Designing a minibinder against DinB

The target is DinB from Hyphomicrobiales, possibly a single domain of it: METLAGLDPSRGAAERHAAIRLMNHIRVVSRIFAAHLQGVAHRYAGDNTPDTPEPRALRAALAEVDRWYLDHLETISEQALAEPIAFTFTDGDKGCMTRQEMLTHVVLHGGYHRGEIGRMLAGIAVSPP

The starting design is a 69-residue minibinder: MLNFNKSPEEYVIEFFEKFSKNPFKNFEKAKEYLKELLKKFPKKALKLAFERSDKEDSELFEDVIFRKV

Predicted complex (target, then binder):
């Protein structure tokens, strides 16, 4: 059993906080791209927020944005996947991606950071102090 | 290299398992795997990937974030 139960709970707190910060980063990027896919403005100044949300609220927000993506995919045609979409990055730079490229980016981005969390936790379990 | 004797669902699960194991070492391979899936099943593979992402969010929160105390 590779739980954090074998460690002092206070020793796992930094890793838990980092995991929450990374999941919030996933939420923010997913919301930014949802705005790009809709052609509407968003209010994020960067790719994360200064405040760390309450974890249950963050979980609910992630479920809500994932629902949005599922509904989006149900609504669009196969041809819409090839549609190029111009957008502006949070730093002001211009970009252009197809709808499929944006959706693929969101999937890969989320997967990458979930894997990052997993590796951080595996490092704790494999390399004890 | 994909084995197309599997269902789209099985391929998506396999894609996420590759990420979970070692995304830093496997990121380029994971990108190629997803790219090949999207040639065959563009909407279906993306839909399944977002469904799996939501499941992985749930597991991560339950197993890691909510398990404190």
């Amino acid at each position: 059993m590779e739980t954090l139960a074998g460690l002092d709970p206070s020793r796992g707190a930094a890793e838990r906080h980092a995991a929450i910060r990374l999941m919030n980063h996933i939420r923010v990027v997913s919301r930014i791209f949802a705005a790009h896919l809709q052609g509407v403005a968003h209010r994020y100044a960067g790719d994360n927020t200064p405040d760390t949300p309450e974890p249950r609220a963050l979980r609910a927000a992630l479920a809500e944005v994932d629902r949005w993506y599922l509904d989006h995919l149900e609504t669009i045609s196969e041809q819409a996947l090839a549609e190029p979409i111009a957008f502006t990055f949070t730093d002001g730079d211009k970009g252009c991606m197809t709808r499929q490229e944006m959706l693929t980016h969101v999937v890969l981005h989320g997967g990458y950071h979930r894997g990052e969390i997993g590796r951080m936790l595996a490092g704790i379990a494999v390399s004890p102090p | 290299m994909l084995n197309f004797n599997k269902s789209p669902e099985e391929y998506v699960i396999e894609f996420f398992e590759k990420f979970s194991k070692n995304p830093f070492k496997n990121f380029e391979k994971a990108k190629e795997y997803l790219k090949e899936l999207l040639k065959k099943f563009p909407k279906k593979a993306l839909k399944l990937a977002f469904e799996r992402s939501d499941k992985e969010d749930s597991e991560l929160f339950e197993d890691v974030i909510f398990r404190k105390v």

The site is mostly helical. Binder helices 1 and 2 cover the target's Leu108, Gly111 and Tyr112. Binder helix 3 sets Phe50 among target Tyr69, Leu73 and Val107, passes the target's charged Arg59, Asp66 and Arg114, and reaches target Met23.

All structures and outcomes here are computed, and none has been checked by experiment. Each mutant is made from, and compared with, the best design so far, called the parent.

What does D57K do, given that binder Asp57 pairs with target Arg114 but lies near the negative target Asp66? Predicted affinity decreases, and the parent stays. Lys57 pairs with Asp66 and touches target Met23, but now sits beside the positive Arg114, while binder Asp54 loses its salt bridge to target Arg59. The edit seems to trade one repulsion for another.

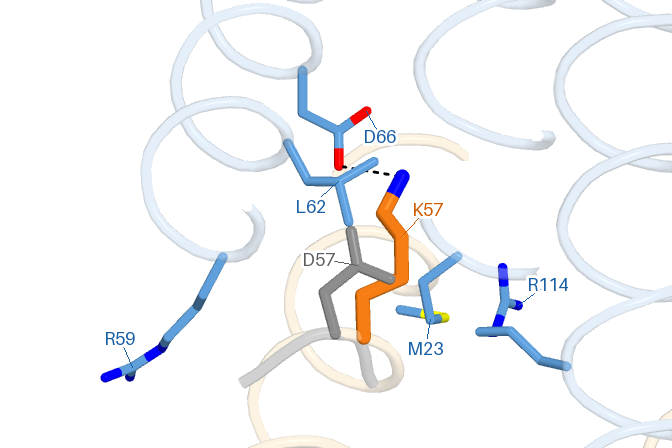
D57K is shown with the old side chain in gray, the new one in orange, and target residues including Asp66 and Arg114 in blue. The close-ups each come from a single predicted structure, whose polar contacts are dashed; the text follows the consensus of the predictions, so the two can differ.

How does I65L+F66K+K68P fare in helix 4, where binder Ile65 touches target Ala19, Ile20 and Pro55, Phe66 touches target Pro55, Arg56 and Arg59, and Lys68 grazes target Arg16? Predicted affinity is about the same, so the edits are dropped. Leu65 rests on Pro55 and Arg56, Lys66 has no lasting contact, and Pro68 only skims the surface. This end of the binder appears adaptable.

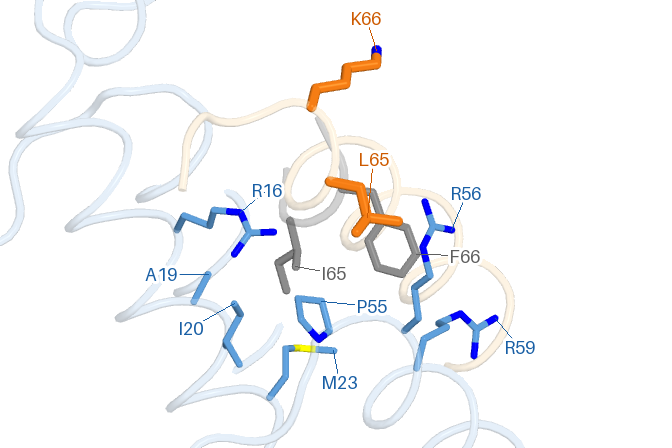
I65L and F66K appear with target Ala19, Ile20, Pro55 and Arg56.

What follows from F15L+K47G+A49R, when binder Phe15 lies on target Leu108, Lys47 meets target Leu73 and Glu74, and Ala49 faces target Val107? Predicted affinity is far lower, and the mutant cannot be placed reliably on the target. Arginine may crowd Val107 and glycine may loosen helix 3, but no edit can be singled out.

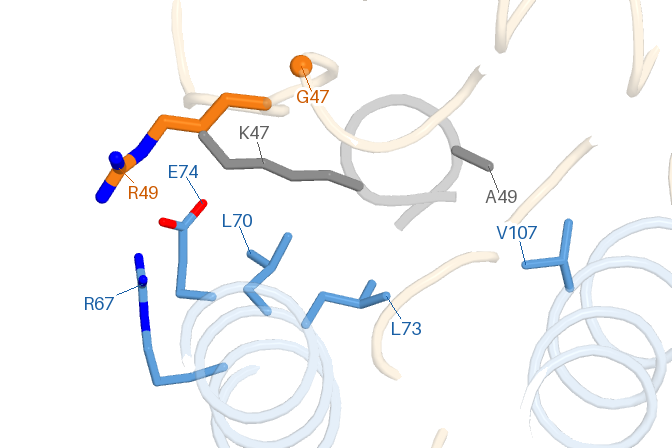
K47G and A49R are laid onto the parent's pose near target Leu73, Glu74 and Val107.

Does K31Q matter, with binder Lys31 resting against target Leu108? Predicted affinity hardly moves, and the parent is kept. Gln31 makes the same contact, which suggests that it depends on the side chain's carbon stem more than its charge.

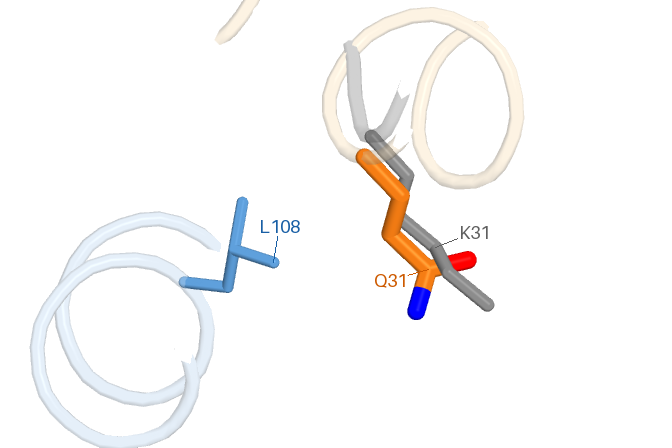
K31Q is drawn beside target Leu108.

What about K21E+D57T+V64E, where binder Lys21 has no stable partner, Asp57 sits between target Asp66 and Arg114, and Val64 touches target Leu121? Predicted affinity increases, and this mutant becomes the parent. The backbone of Glu21 hydrogen-bonds to target Arg119, Thr57 meets target Leu62, and Glu64 leaves Leu121. Binder Ser53 also gains a hydrogen bond to Arg114. A small neutral residue may suit the mixed charges around position 57, though its share of the gain is unknown.

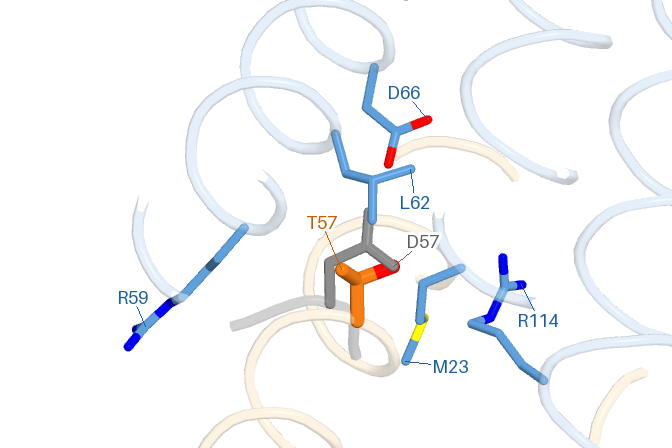
D57T is shown among target Leu62, Asp66 and Arg114.

What happens with L60E, given that binder Leu60 nestles against target Met23, Arg114 and Ile117? The edit is predicted to weaken binding greatly. Glu60 only brushes Met23 and Arg114, and loses Ile117. Despite the nearby arginine, this spot appears to need a hydrophobic side chain, since burying a carboxylate means stripping away its water.

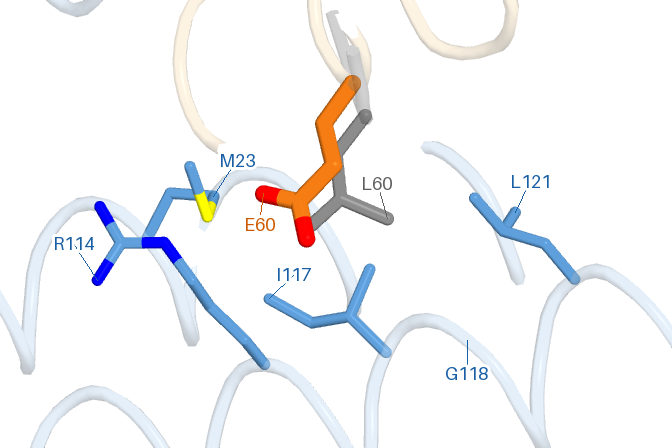
L60E appears with target Met23, Arg114 and Ile117.

How does F61I fare next door, where binder Phe61 spans target Met23, Pro55, Leu58, Arg59 and Leu62? Predicted affinity is lower. Ile61 retains only Met23 and Arg59. Both side chains are hydrophobic, so the likely difference is that the ring reaches surfaces a shorter, branched residue cannot.

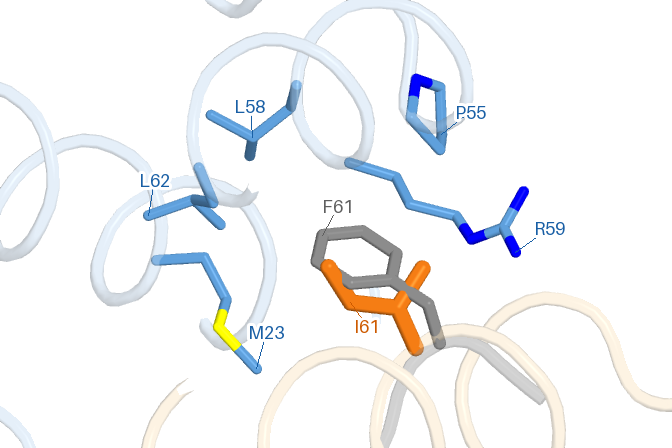
F61I is drawn with target Met23, Pro55, Leu58, Arg59 and Leu62.

What does L34G+E64D+I65P do, when binder Leu34 covers target Val107 and Leu108, Glu64 has no regular contact, and Ile65 now lies along target Gly12, Glu15, Arg16 and Leu121? Predicted affinity decreases sharply. Asp64 reaches Leu121, but Gly34 and Pro65 both lose hold of the target. Glycine and proline also tend to disrupt helices, so packing and fold may suffer together.

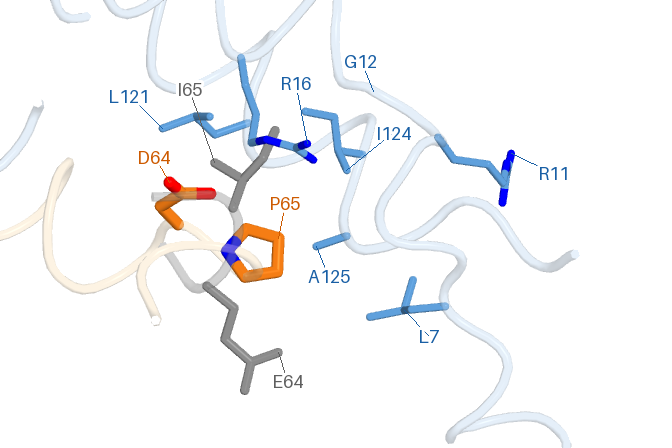
I65P and E64D are shown near target Gly12, Arg16 and Leu121.

What is the effect of F24E, which replaces a binder ring lying against target Tyr112? Predicted affinity is higher, and the edit is carried forward. Glu24 scarcely reaches Tyr112, while far away binder Glu62 gains contact with target Arg59, and binder Ile65 shifts onto target Ile20. The local contacts do not explain the gain.

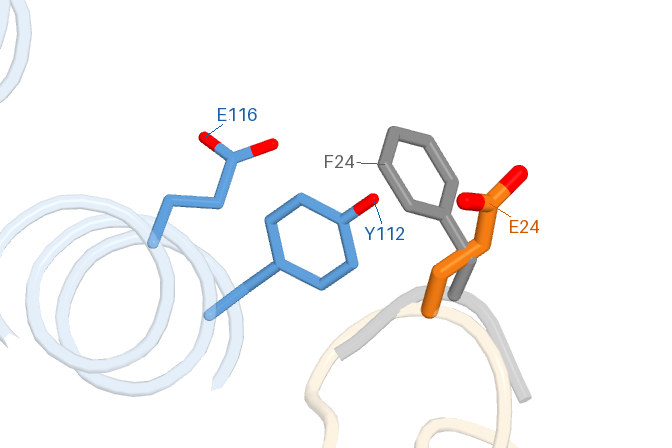
F24E appears beside target Tyr112 and Glu116.

Does R52Q make a difference, given that binder Arg52 has no lasting contact with the target? Predicted affinity is essentially unchanged, and the parent stays. Gln52 makes none either, so the position probably contributes little to the interface.

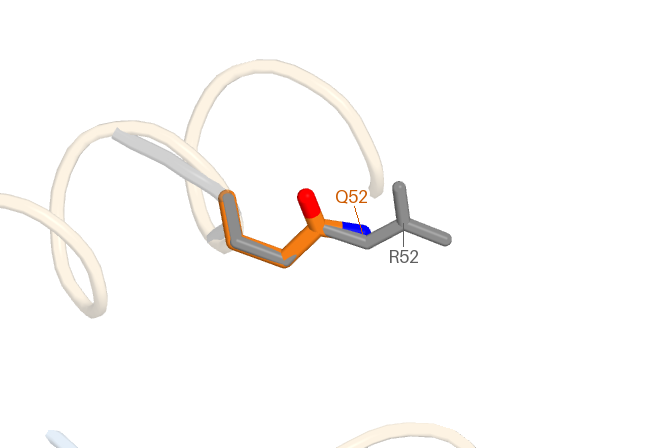
R52Q is shown with no target residue near enough to draw.

How does K31L+L34T turn out, with binder Lys31 and Leu34 both leaning on target Leu108? Predicted affinity is much lower. Leu31 and Thr34 each make only glancing contact there. Since position 31 accepts glutamine, and Leu34 is also missing from an earlier mutant with a large predicted loss, shortening Leu34 is the likelier cause, although it is not tested alone.

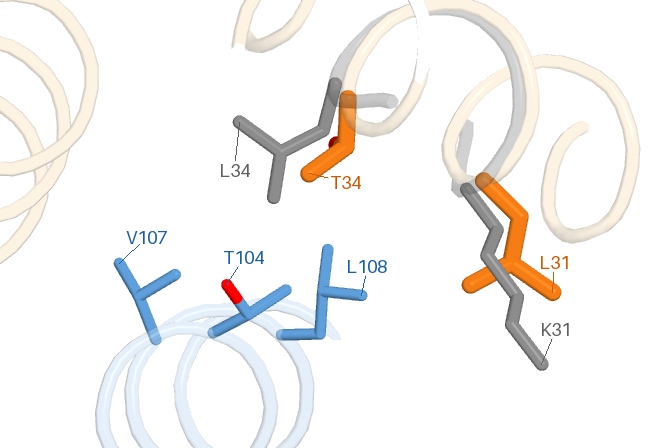
L34T and K31L are drawn with target Thr104, Val107 and Leu108.

What comes of F15Y+F19S+K43H, where binder Phe15 covers target Val107 and Leu108, Phe19 covers target Leu108, Gly111 and Tyr112, and Lys43 hydrogen-bonds to the target backbone at Leu73 and Ile76? The mutant is predicted to weaken binding severely. His43 keeps the bond to Leu73, but Tyr15 and Ser19 both disengage. Loss of hydrophobic packing from helix 1 is a plausible explanation.

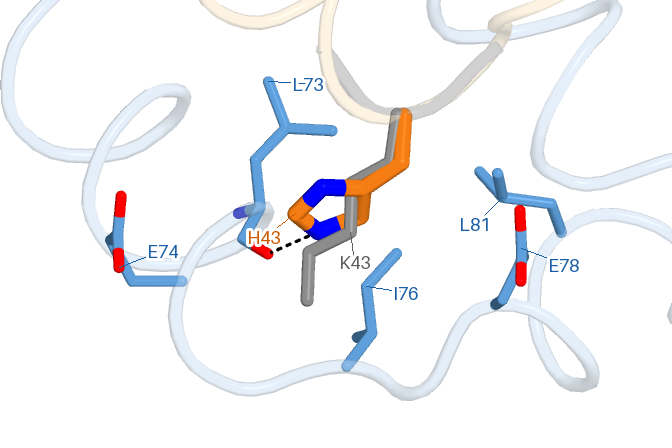
K43H is shown near target Leu73, Ile76 and Leu81.

What about F19L+K47I, which alters the same binder Phe19 and replaces Lys47, the salt-bridge partner of target Glu74? Predicted affinity increases, making this the parent. Leu19 keeps contact with target Gly111, Ile47 settles on target Leu73, and binder Leu34 picks up target Thr104. Nonpolar packing may be worth more here than an exposed ion pair, but either edit could be responsible.

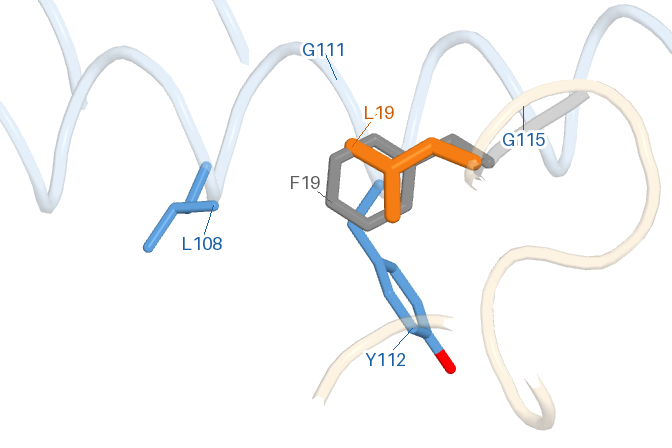
F19L appears with target Leu108, Gly111 and Tyr112.

How does L19W+T57W+S58Y fare, when binder Leu19 sits on target Gly111, Thr57 touches target Arg59 and Leu62, and Ser58 grazes that arginine? Predicted affinity decreases steeply. Both tryptophans touch more of the target, while Tyr58 remains marginal. Trp57 reaches target Met23 and Ile117, however, and binder Leu60 loses Met23. The added bulk may displace packing that is more useful than what it supplies.

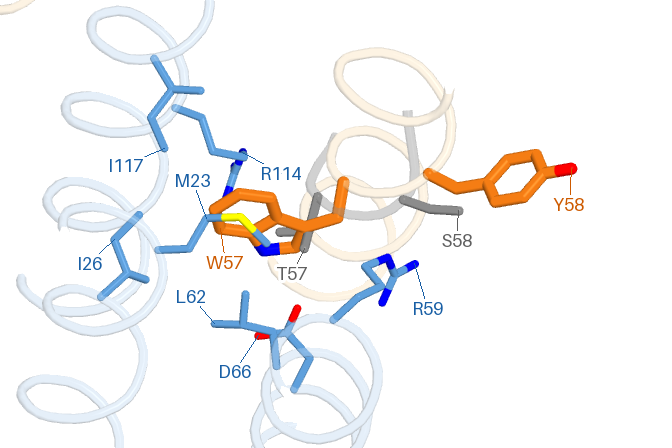
T57W and S58Y are drawn with target Met23, Arg59, Leu62 and Ile117.

What does K68I do, now that binder Lys68 hydrogen-bonds to the backbone of target Arg11? Predicted affinity stays about level, and the edit is not kept. Ile68 lies against target Arg16, Leu121 and Ile124. The new packing may simply offset the lost hydrogen bond.

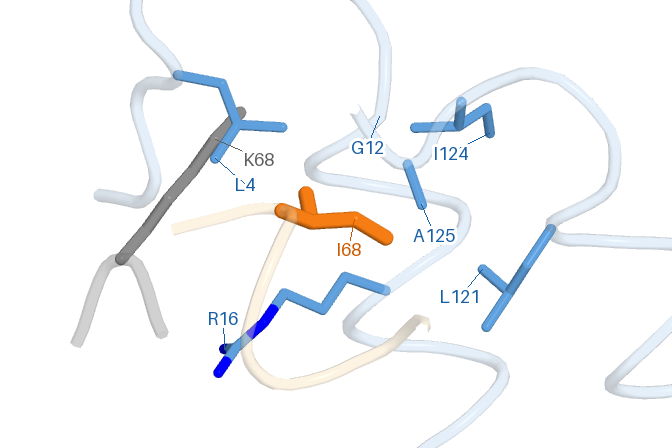
K68I is shown near target Arg16, Leu121 and Ile124, with the parent laid onto the mutant's pose.

What follows from L19N+A49L, with binder Leu19 on target Gly111 and binder Ala49 on target Val107? Predicted affinity is far lower. Asn19 hydrogen-bonds to the Gly111 backbone and Leu49 still touches Val107, but binder Phe15 and Leu34 both lose that valine. A larger residue at 49 may push its neighbors away, and a polar one at 19 may fit poorly. Both ideas agree with the earlier mutants containing A49R or F19S.

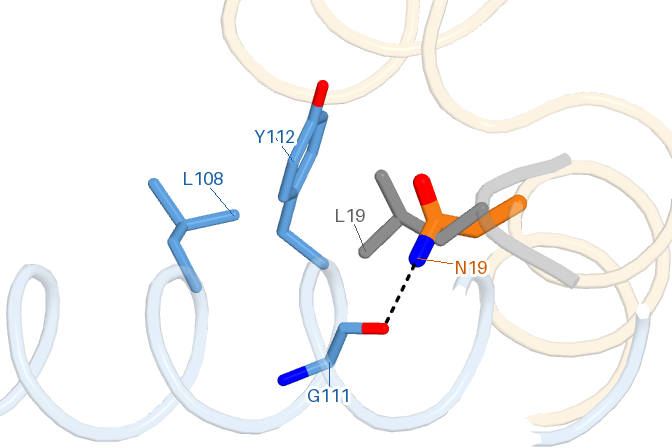
L19N appears beside target Leu108, Gly111 and Tyr112.

How does N22Y+P23A+F27D turn out, where binder Asn22 brushes target Arg119, Pro23 fits against target Tyr112, Gly115, Glu116 and Arg119, and Phe27 covers target Leu108 and Tyr112? Predicted affinity decreases. Tyr22 reaches Leu108 and Tyr112, Ala23 keeps Tyr112 and bonds through its backbone to Arg119, and Asp27 has no stable contact. The tyrosine apparently cannot make up for the lost proline and phenylalanine.

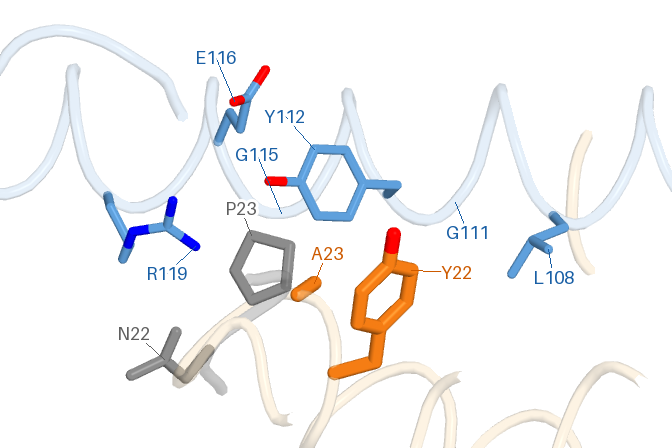
P23A and N22Y are drawn with target Leu108, Tyr112 and Arg119.

What is the effect of K43D+E56W, given that binder Lys43 bonds to the target backbone at Leu73 and Ile76, and binder Glu56 pairs with target Arg114? Predicted affinity is little changed, so the parent stays. Asp43 touches target Leu81, and Trp56 lies over target Gly111, Arg114 and Gly115. Either the original polar contacts matter little or the new packing compensates for them.

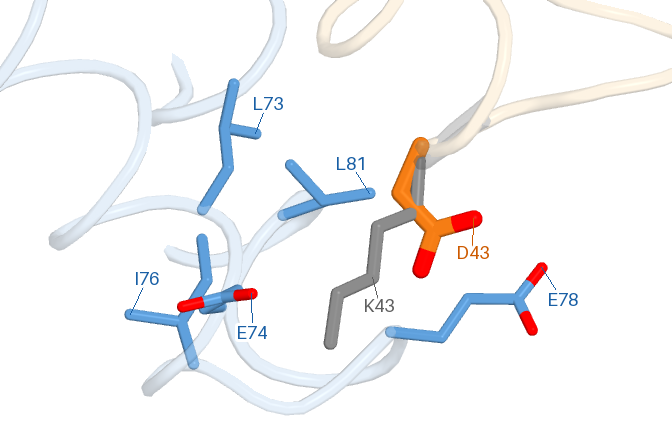
K43D is shown with target Leu73, Ile76 and Leu81.

The best design overall carries K21E+D57T+V64E, F24E and F19L+K47I, and its predicted affinity is far higher than the starting design's: MLNFNKSPEEYVIEFFEKLSENPEKNFEKAKEYLKELLKKFPKKALILAFERSDKETSELFEDEIFRKV

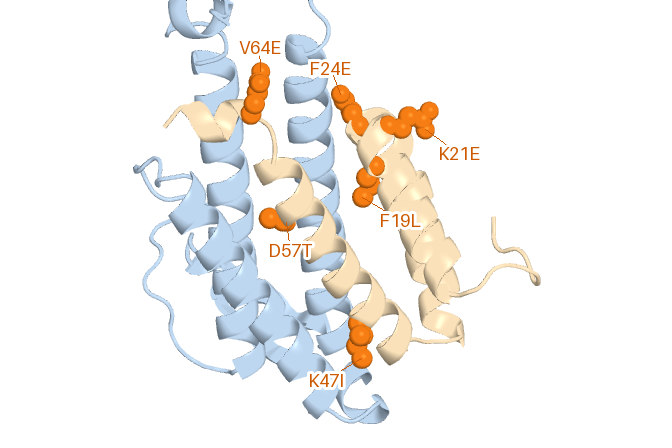
The final complex has the target in pale blue, the binder in pale orange, and side chains that differ from the start as orange spheres.

The predictions favor a binder with a close-fitting hydrophobic face. The clearest evidence is around target Met23, where single edits support leucine at binder position 60 and an aromatic ring at 61. Combined edits suggest keeping binder Phe15, Pro23, Phe27 and Leu34 along the target helix bearing Val107, Leu108 and Tyr112, with a moderately sized hydrophobic residue at 19 and a small one at 49. Binder Phe50 is well embedded in the modelled interface but is never varied.

The favored design also has a small neutral residue at binder position 57, isoleucine at 47 and glutamate at 21, 24 and 64, though only Glu24 is tested alone. Binder positions 31 and 52 accept glutamine, and 68 accepts isoleucine. The predictions argue against negative charge at 60 and lysine at 57 and, less directly, against bulk at 49 or 57, polar residues at 19, and new glycines or prolines at helical contact positions.